# Interface mutations in a nanobody designed against a plasmid stabilization protein

The target was a plasmid stabilization protein from Pseudomonadota.

Target sequence: MSHIKLSGRARGDIIQLYDFLAQFDLTVADNGNDAIIAGLEYLEAHPHSGAPVEDRPNVRKSIVAFGASGYLIFHKRYDKMDTNLIARIIHQKEWYDARTIGLAEEKIEEIQLN

Starting nanobody, numbered sequentially rather than by an antibody scheme: EVQLLESGGGLVQPGGSLRLSCAASGFYFFLYLMSWVRQAPGKGPEWVSGIGSHGGNTYYADSVKGRFTISRDNSKNTLYLQMNSLRAEDTAVYYCARFKYTGGRSVDDLDYRGQGTLVTVSS

Predicted starting complex, target first:
């Protein structure tokens, strides 16, 4: 069984994603967390899943279905430790809006395994 | 590994109060809906209360509504149940429990629970 580790940035991402939804509907916010958990458990069972990220070796992105948009989980594989470090979790619309204006890569900047 | 350790149970007279605690480890506590489940002697498990991952949503079985208060402290990875106005029918082993994937209100939605803490309400 592979290990999942959340970076400090990814923990912050999850909190911000929750807080955004919670201002409108706490149940929807809880369901968003459930979707993230399901995505992390999938990655734990399938540690090499996800799509490669251009110009970022060892970084992959996984799609988490939630409502109409969902989330992207950006993760780094450390084979020697049998670990996937979760670098970022970003709302899918936010990611594609940022790509439209050329800022998407800033959202996945280097985060090292603690 | 996932560990849930309940404490705070004991013997109390009817009308009394107890505060249960649950220390969580081995998983990212702040992500999960958590709940309390109880099992009275000779009976099946009964869902008692649940709380959303940030603590804003709280849910109660009708049998405890108004008397029990669930809370959590994500900085300490701890879940709480304040039990007031205790009755003999509240006598049970109380379990801290983690739900699978969604915020169900059924014992069927649980994936982990602790060893439990015994609450006895007796004169």
């Amino acid at each position: 069984m592979s290990h999942i580790k959340l970076s400090g940035r990814a923990r912050g991402d999850i909190i911000q994603l929750y807080d955004f939804l919670a201002q409108f509907d706490l149940t929807v916010a809880d369901n968003g967390n459930d979707a993230i958990i399901a995505g992390l458990e999938y990655l734990e069972a399938h540690p090499h899943s996800g799509a490669p990220v251009e110009d970022r070796p060892n970084v992959r992105k996984s799609i988490v279905a939630f409502g109409a948009s969902g989330y992207l989980i950006f993760h780094k594989r450390y084979d020697k430790m049998d670990t996937n470090l979760i670098a970022r979790i970003i709302h899918q619309k936010e990611w594609y809006d940022a790509r439209t204006i050329g800022l998407a890569e800033e959202k996945i900047e280097e985060i090292q395994l603690n | 590994e996932v560990q849930l350790l309940e404490s705070g149970g004991g013997l109390v007279q009817p009308g009394g109060s107890l505060r249960l605690s649950c220390a969580a480890s081995g998983f990212y506590f702040f992500l999960y809906l958590m709940s309390w489940v109880r099992q009275a002697p000779g009976k099946g498990p009964e869902w008692v209360s649940g709380i959303g991952s940030h603590g804003g949503n709280t849910y109660y079985a009708d049998s405890v509504k108004g008397r029990f208060t669930i809370s959590r402290d994500n900085s300490k990875n701890t879940l709480y149940l304040q039990m007031n106005s205790l009755r003999a029918e509240d006598t049970a082993v109380y379990y801290c429990a983690r739900f699978k994937y969604t915020g169900g209100r059924s014992v069927d939605d649980l994936d982990y629970r602790g060893q439990g803490t015994l609450v006895t309400v007796s004169s």

All structures and effects on binding were computed rather than measured, and reflect a structure prediction model's assessment of the interface.

## Aromatic side chains of CDR1 and CDR2

The CDR1 mutation Tyr28→Leu decreased predicted affinity relative to the starting design, which remained the incumbent. The tyrosine had rested against target Leu6 and Arg11 and hydrogen-bonded to the Leu6 backbone. Leucine offers neither an aromatic ring nor a hydroxyl, but the mutant could not be placed reliably on the target, so it did not reveal which loss mattered.

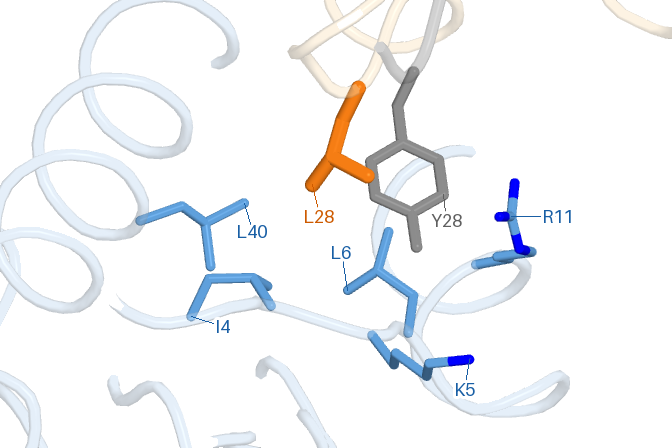
Tyr28→Leu, with the old side chain in gray, the new one in orange, and target residues including Leu6 and Arg11 in blue. In every panel, a dashed line is a polar contact in that particular model; a bond that most other predictions lack is treated as absent in the text.

With His54→Leu in CDR2, predicted affinity also decreased. The histidine had lain against target Tyr18, whereas the mutant had no dependable binding geometry. A branched aliphatic side chain may have fitted beside that ring less well than the flat imidazole.

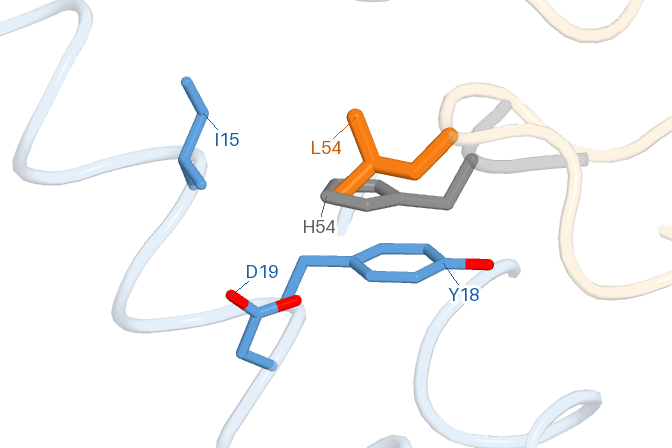
His54→Leu beside target Ile15, Tyr18 and Asp19.

## CDR3 and the helix bearing target Asp30 and Asp34

Thr102→Ser increased predicted affinity, and this mutant became the incumbent. Threonine had engaged target Asp34 only through its own backbone. Serine kept that hydrogen bond, added side-chain bonds to target Asn31 and Asp34, and settled against Asp30. Removing the methyl group probably freed the hydroxyl to face this polar surface, outweighing the loss of a bond between the binder's Ser53 backbone and target Asp30.

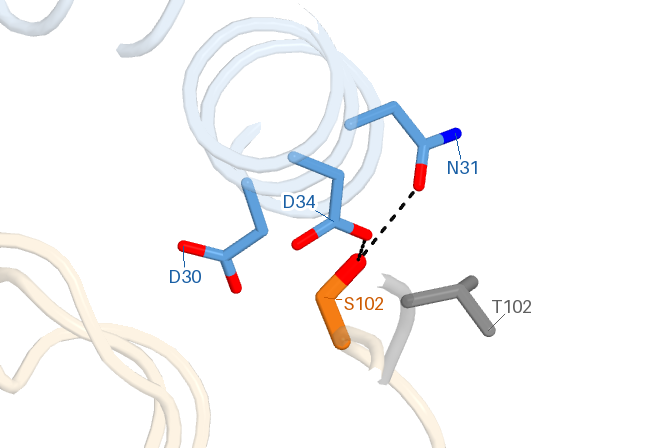
Thr102→Ser with target Asp30, Asn31 and Asp34.

Ser102→His produced a large increase in predicted affinity and was carried forward. Histidine gave up the bond to target Asn31 but retained both backbone and side-chain bonding to Asp34. It also lay against both target aspartates and hydrogen-bonded to the Asp30 backbone. The imidazole appeared to suit this acidic patch by combining polar nitrogens with a broader contact surface than serine could offer.

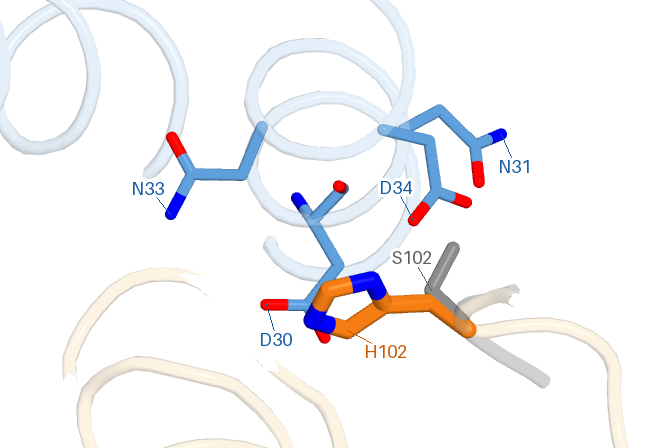
Ser102→His with target Asp30, Asn31, Asn33 and Asp34.

For Phe99→Ala, predicted affinity decreased. Neither residue made persistent contact with the target, but the surrounding interface shifted. Binder His102 lost its contacts with target Asp30 and its side-chain bond to Asp34, while binder Leu33 and Tyr101 came against Asp30 and Asp34, respectively. Phe99, which was retained, may therefore have supported the loop shape that positioned His102.

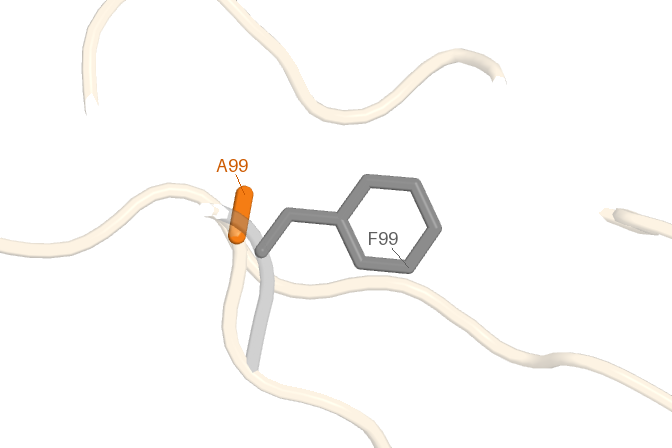
Phe99→Ala, with no target residue near enough to be drawn.

## CDR2 and the neighboring end of CDR1

Asn57→Asp sharply decreased predicted affinity. The asparagine had touched target Leu26 and hydrogen-bonded to Asp30, and the mutant yielded no trustworthy complex. Although similar in shape, aspartate lacks the amide's hydrogen-bond donor and would bring a negative charge up to the target carboxylate, a plausible source of repulsion.

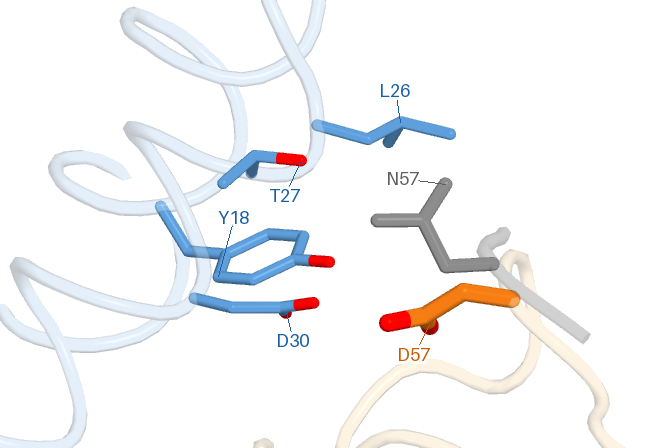
Asn57→Asp near target Tyr18, Leu26, Thr27 and Asp30.

Tyr32→Phe left predicted affinity essentially unchanged, and the incumbent kept its tyrosine. Either ring rested on target Ile37, suggesting that this CDR1 contact was hydrophobic and owed little to the hydroxyl.

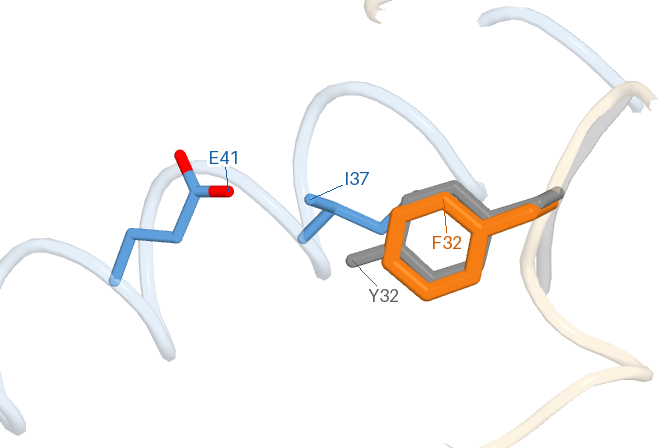
Tyr32→Phe beside target Ile37 and Glu41.

The Ser53→Asn mutant showed a large decrease in predicted affinity. In the incumbent, the serine side chain hydrogen-bonded to target Asn33, and its backbone was again bonded to Asp30. The mutant's placement was uncertain. Asparagine can also form hydrogen bonds, so its greater length and bulk were the likelier difficulty.

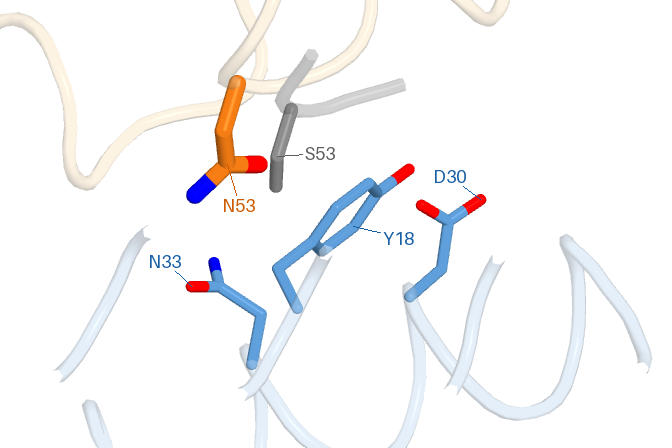
Ser53→Asn among target Tyr18, Asp30 and Asn33.

With His54→Gly, predicted affinity increased greatly, giving a new incumbent. The histidine's contact with target Tyr18 was replaced by a hydrogen bond from the glycine backbone, and binder Ser53 now lay against the same tyrosine. Glycine's small size and conformational freedom probably let the loop itself approach Tyr18, an advantage that leucine would not have offered.

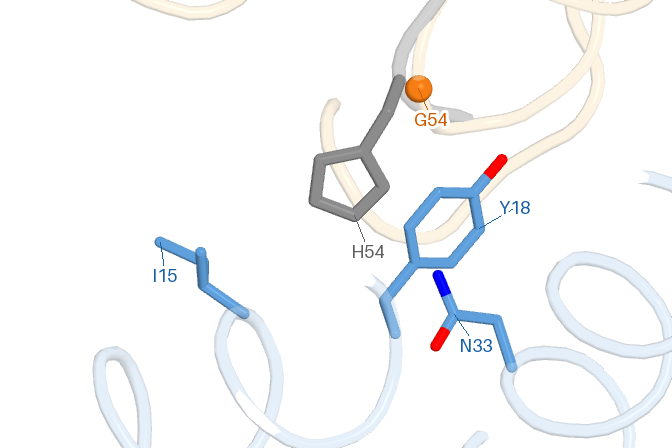
His54→Gly with target Ile15, Tyr18 and Asn33.

## Polar contacts around target Asn33 and Asp34

The reversion His102→Ser, made with Gly54 in place, decreased predicted affinity. Serine preserved the hydrogen bonds to target Asp34 but lost the histidine's close fit against both aspartates and its bond to the Asp30 backbone. Binder Ser53 gained a side-chain bond to target Asp30 while parting from Tyr18. Histidine was thus preferred to serine in both CDR2 backgrounds, and it stayed.

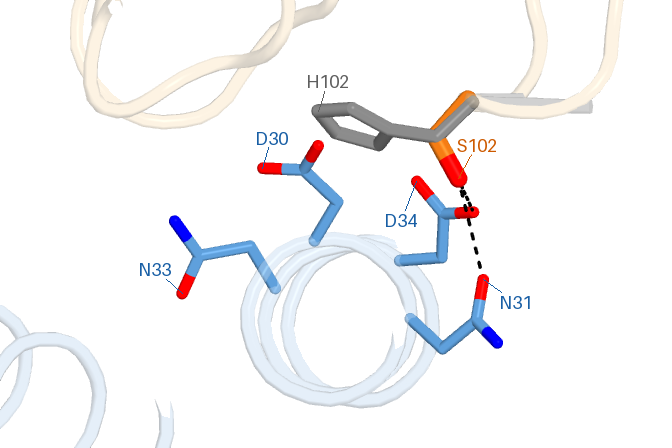
His102→Ser facing target Asp30, Asn31, Asn33 and Asp34.

Ser53→Ala caused a steep decrease in predicted affinity. Serine had contacted target Tyr18, Asp30 and Asn33, and no reliable arrangement emerged for the mutant. Crowding was an unlikely explanation for the smaller alanine, which pointed instead to the missing hydroxyl and its hydrogen bond to Asn33.

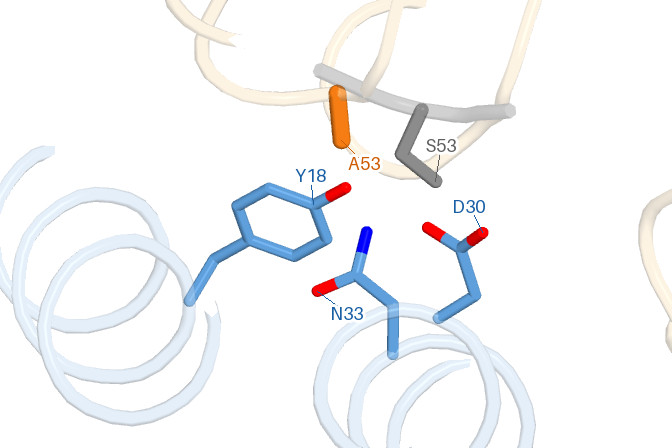
Ser53→Ala among target Tyr18, Asp30 and Asn33.

## The hydrophobic patch and the acidic helix face

After Tyr28→Phe, predicted affinity was about the same, so the incumbent stood. Phenylalanine lost the hydrogen bond to the target Leu6 backbone but stayed against that residue and also reached Ile4 and Leu40, while binder Leu31 gained contact with target Ile36. The added nonpolar contact may have offset the lost bond. Taken with the leucine mutant, this suggested that the ring mattered more than the hydroxyl.

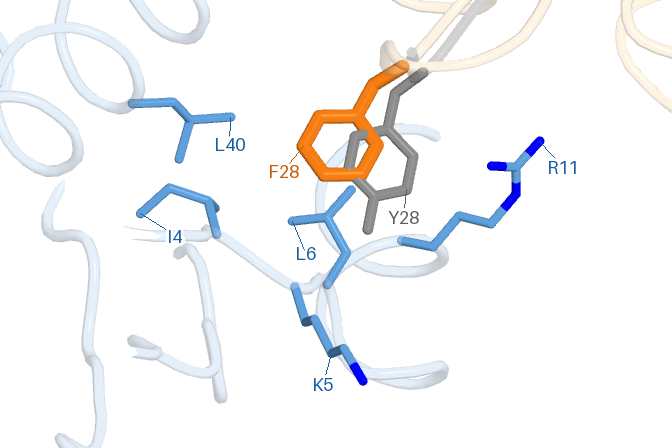
Tyr28→Phe with target residues including Ile4, Leu6 and Leu40.

His102→Arg strongly decreased predicted affinity. Arginine hydrogen-bonded to target Asn31 and lay along Asn31 and Asp34, but the histidine's contacts with Asp30 and bonds to Asp34 disappeared. Binder Ser53 again traded its contact with target Tyr18 for a bond to Asp30. Despite its complementary charge, arginine formed no salt bridge, perhaps because it was too long to engage aspartates so close to the loop.

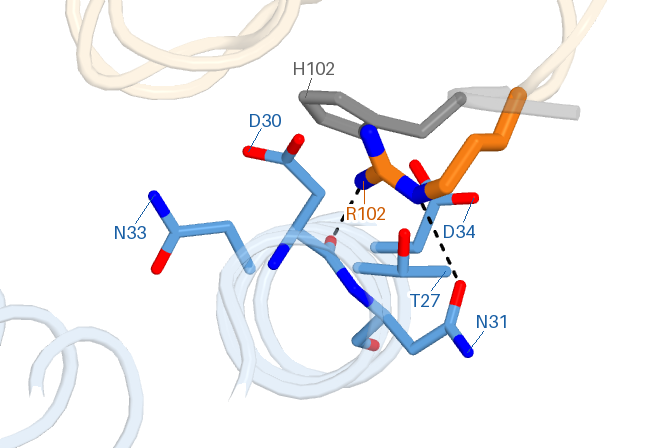
His102→Arg with target Thr27, Asp30, Asn31, Asn33 and Asp34.

For His102→Tyr, the result was a decrease in predicted affinity. Tyrosine remained against target Asp34, kept its backbone bond to that residue and reached the Ala35 backbone, but it lost Asp30 and the side-chain bond to Asp34. Binder Leu33 and Tyr101 met target Asp30 and Asp34, respectively, and Ser53 shifted as it had with arginine. The larger ring seemed to carry its polar group beyond the partners that histidine engaged.

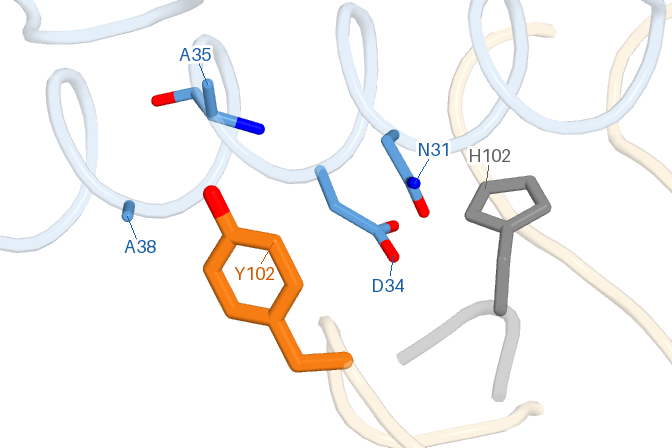
His102→Tyr near target Asn31, Asp34, Ala35 and Ala38, with the old binder superimposed on the new pose.

In CDR1, Phe30→Tyr decreased predicted affinity substantially. The phenylalanine had nestled among target Leu6, Arg11, Ile14 and Ile15, whereas the mutant's binding mode could not be established. The extra hydroxyl probably either crowded this largely nonpolar site or would have been buried without a hydrogen-bonding partner.

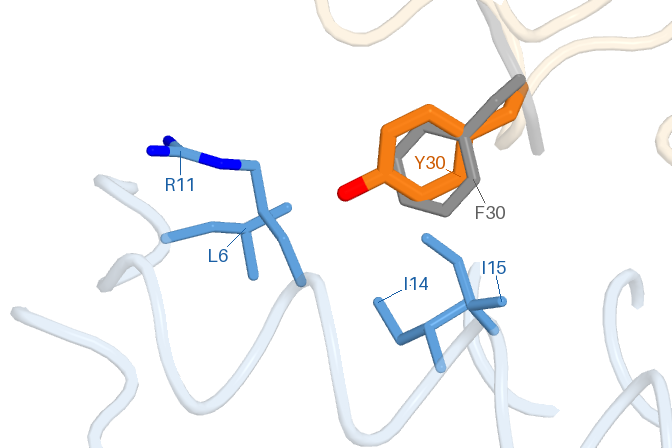
Phe30→Tyr among target Leu6, Arg11, Ile14 and Ile15.

Ser53→Asp in CDR2 led to a large decrease in predicted affinity. Serine had fitted against target Tyr18 while bonding to Asp30 and Asn33, and the mutant gave no credible complex for comparison. Aspartate would add bulk, remove the hydroxyl donor and place a like charge beside target Asp30, any of which could have contributed.

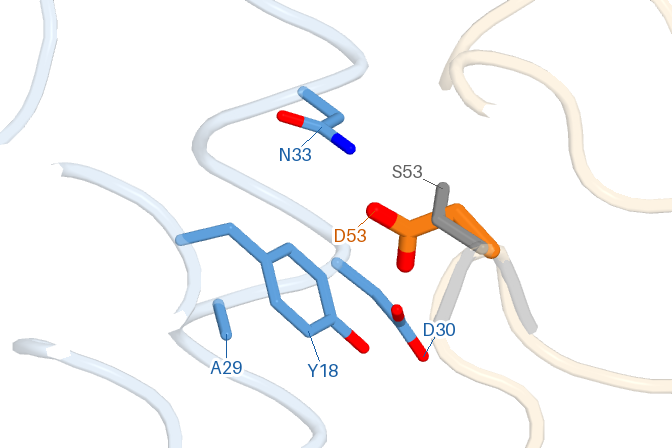
Ser53→Asp near target Tyr18, Ala29, Asp30 and Asn33, with the mutant superimposed on the earlier design's pose.

## The interface as a whole

The best design carried His54→Gly + Thr102→His. Its predicted affinity was far higher than that of the starting nanobody, and its interface was modelled with confidence.

Final sequence: EVQLLESGGGLVQPGGSLRLSCAASGFYFFLYLMSWVRQAPGKGPEWVSGIGSGGGNTYYADSVKGRFTISRDNSKNTLYLQMNSLRAEDTAVYYCARFKYHGGRSVDDLDYRGQGTLVTVSS

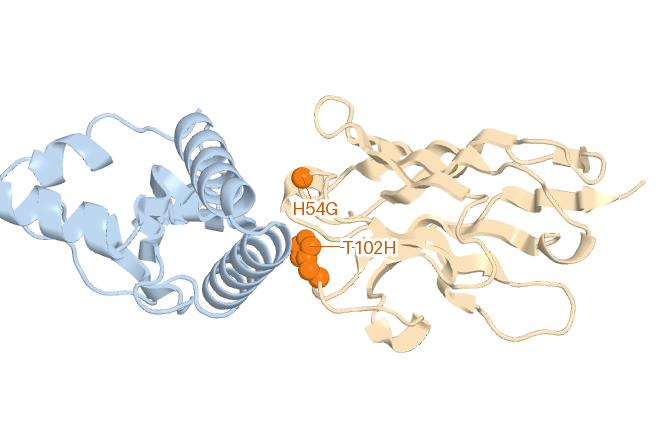
The final complex, with the target in pale blue, the binder in pale orange, and His54→Gly + Thr102→His marked by orange spheres.

Against the target's hydrophobic patch, the predictions favored aromatic and nonpolar CDR1 side chains: tyrosine or phenylalanine at binder positions 28 and 32, and phenylalanine at 30. Binder Leu31 also covered target Ile14 and Ile37, although it was never varied. Around target Tyr18, Asp30, Asn33 and Asp34, they favored compact residues with well-placed hydrogen-bonding groups, namely the binder's Ser53 hydroxyl, Gly54 backbone, Asn57 amide and His102 imidazole, with Phe99 as a likely support for CDR3.

The predictions disfavored leucine at binder positions 28 and 54, a ring hydroxyl at 30, and alanine at 99. They also argued against enlarging Ser53 or removing its hydroxyl, and against placing aspartate at 53 or 57 beside target Asp30. At binder position 102, histidine's fit appeared to count for more than the size of tyrosine or the positive charge of arginine.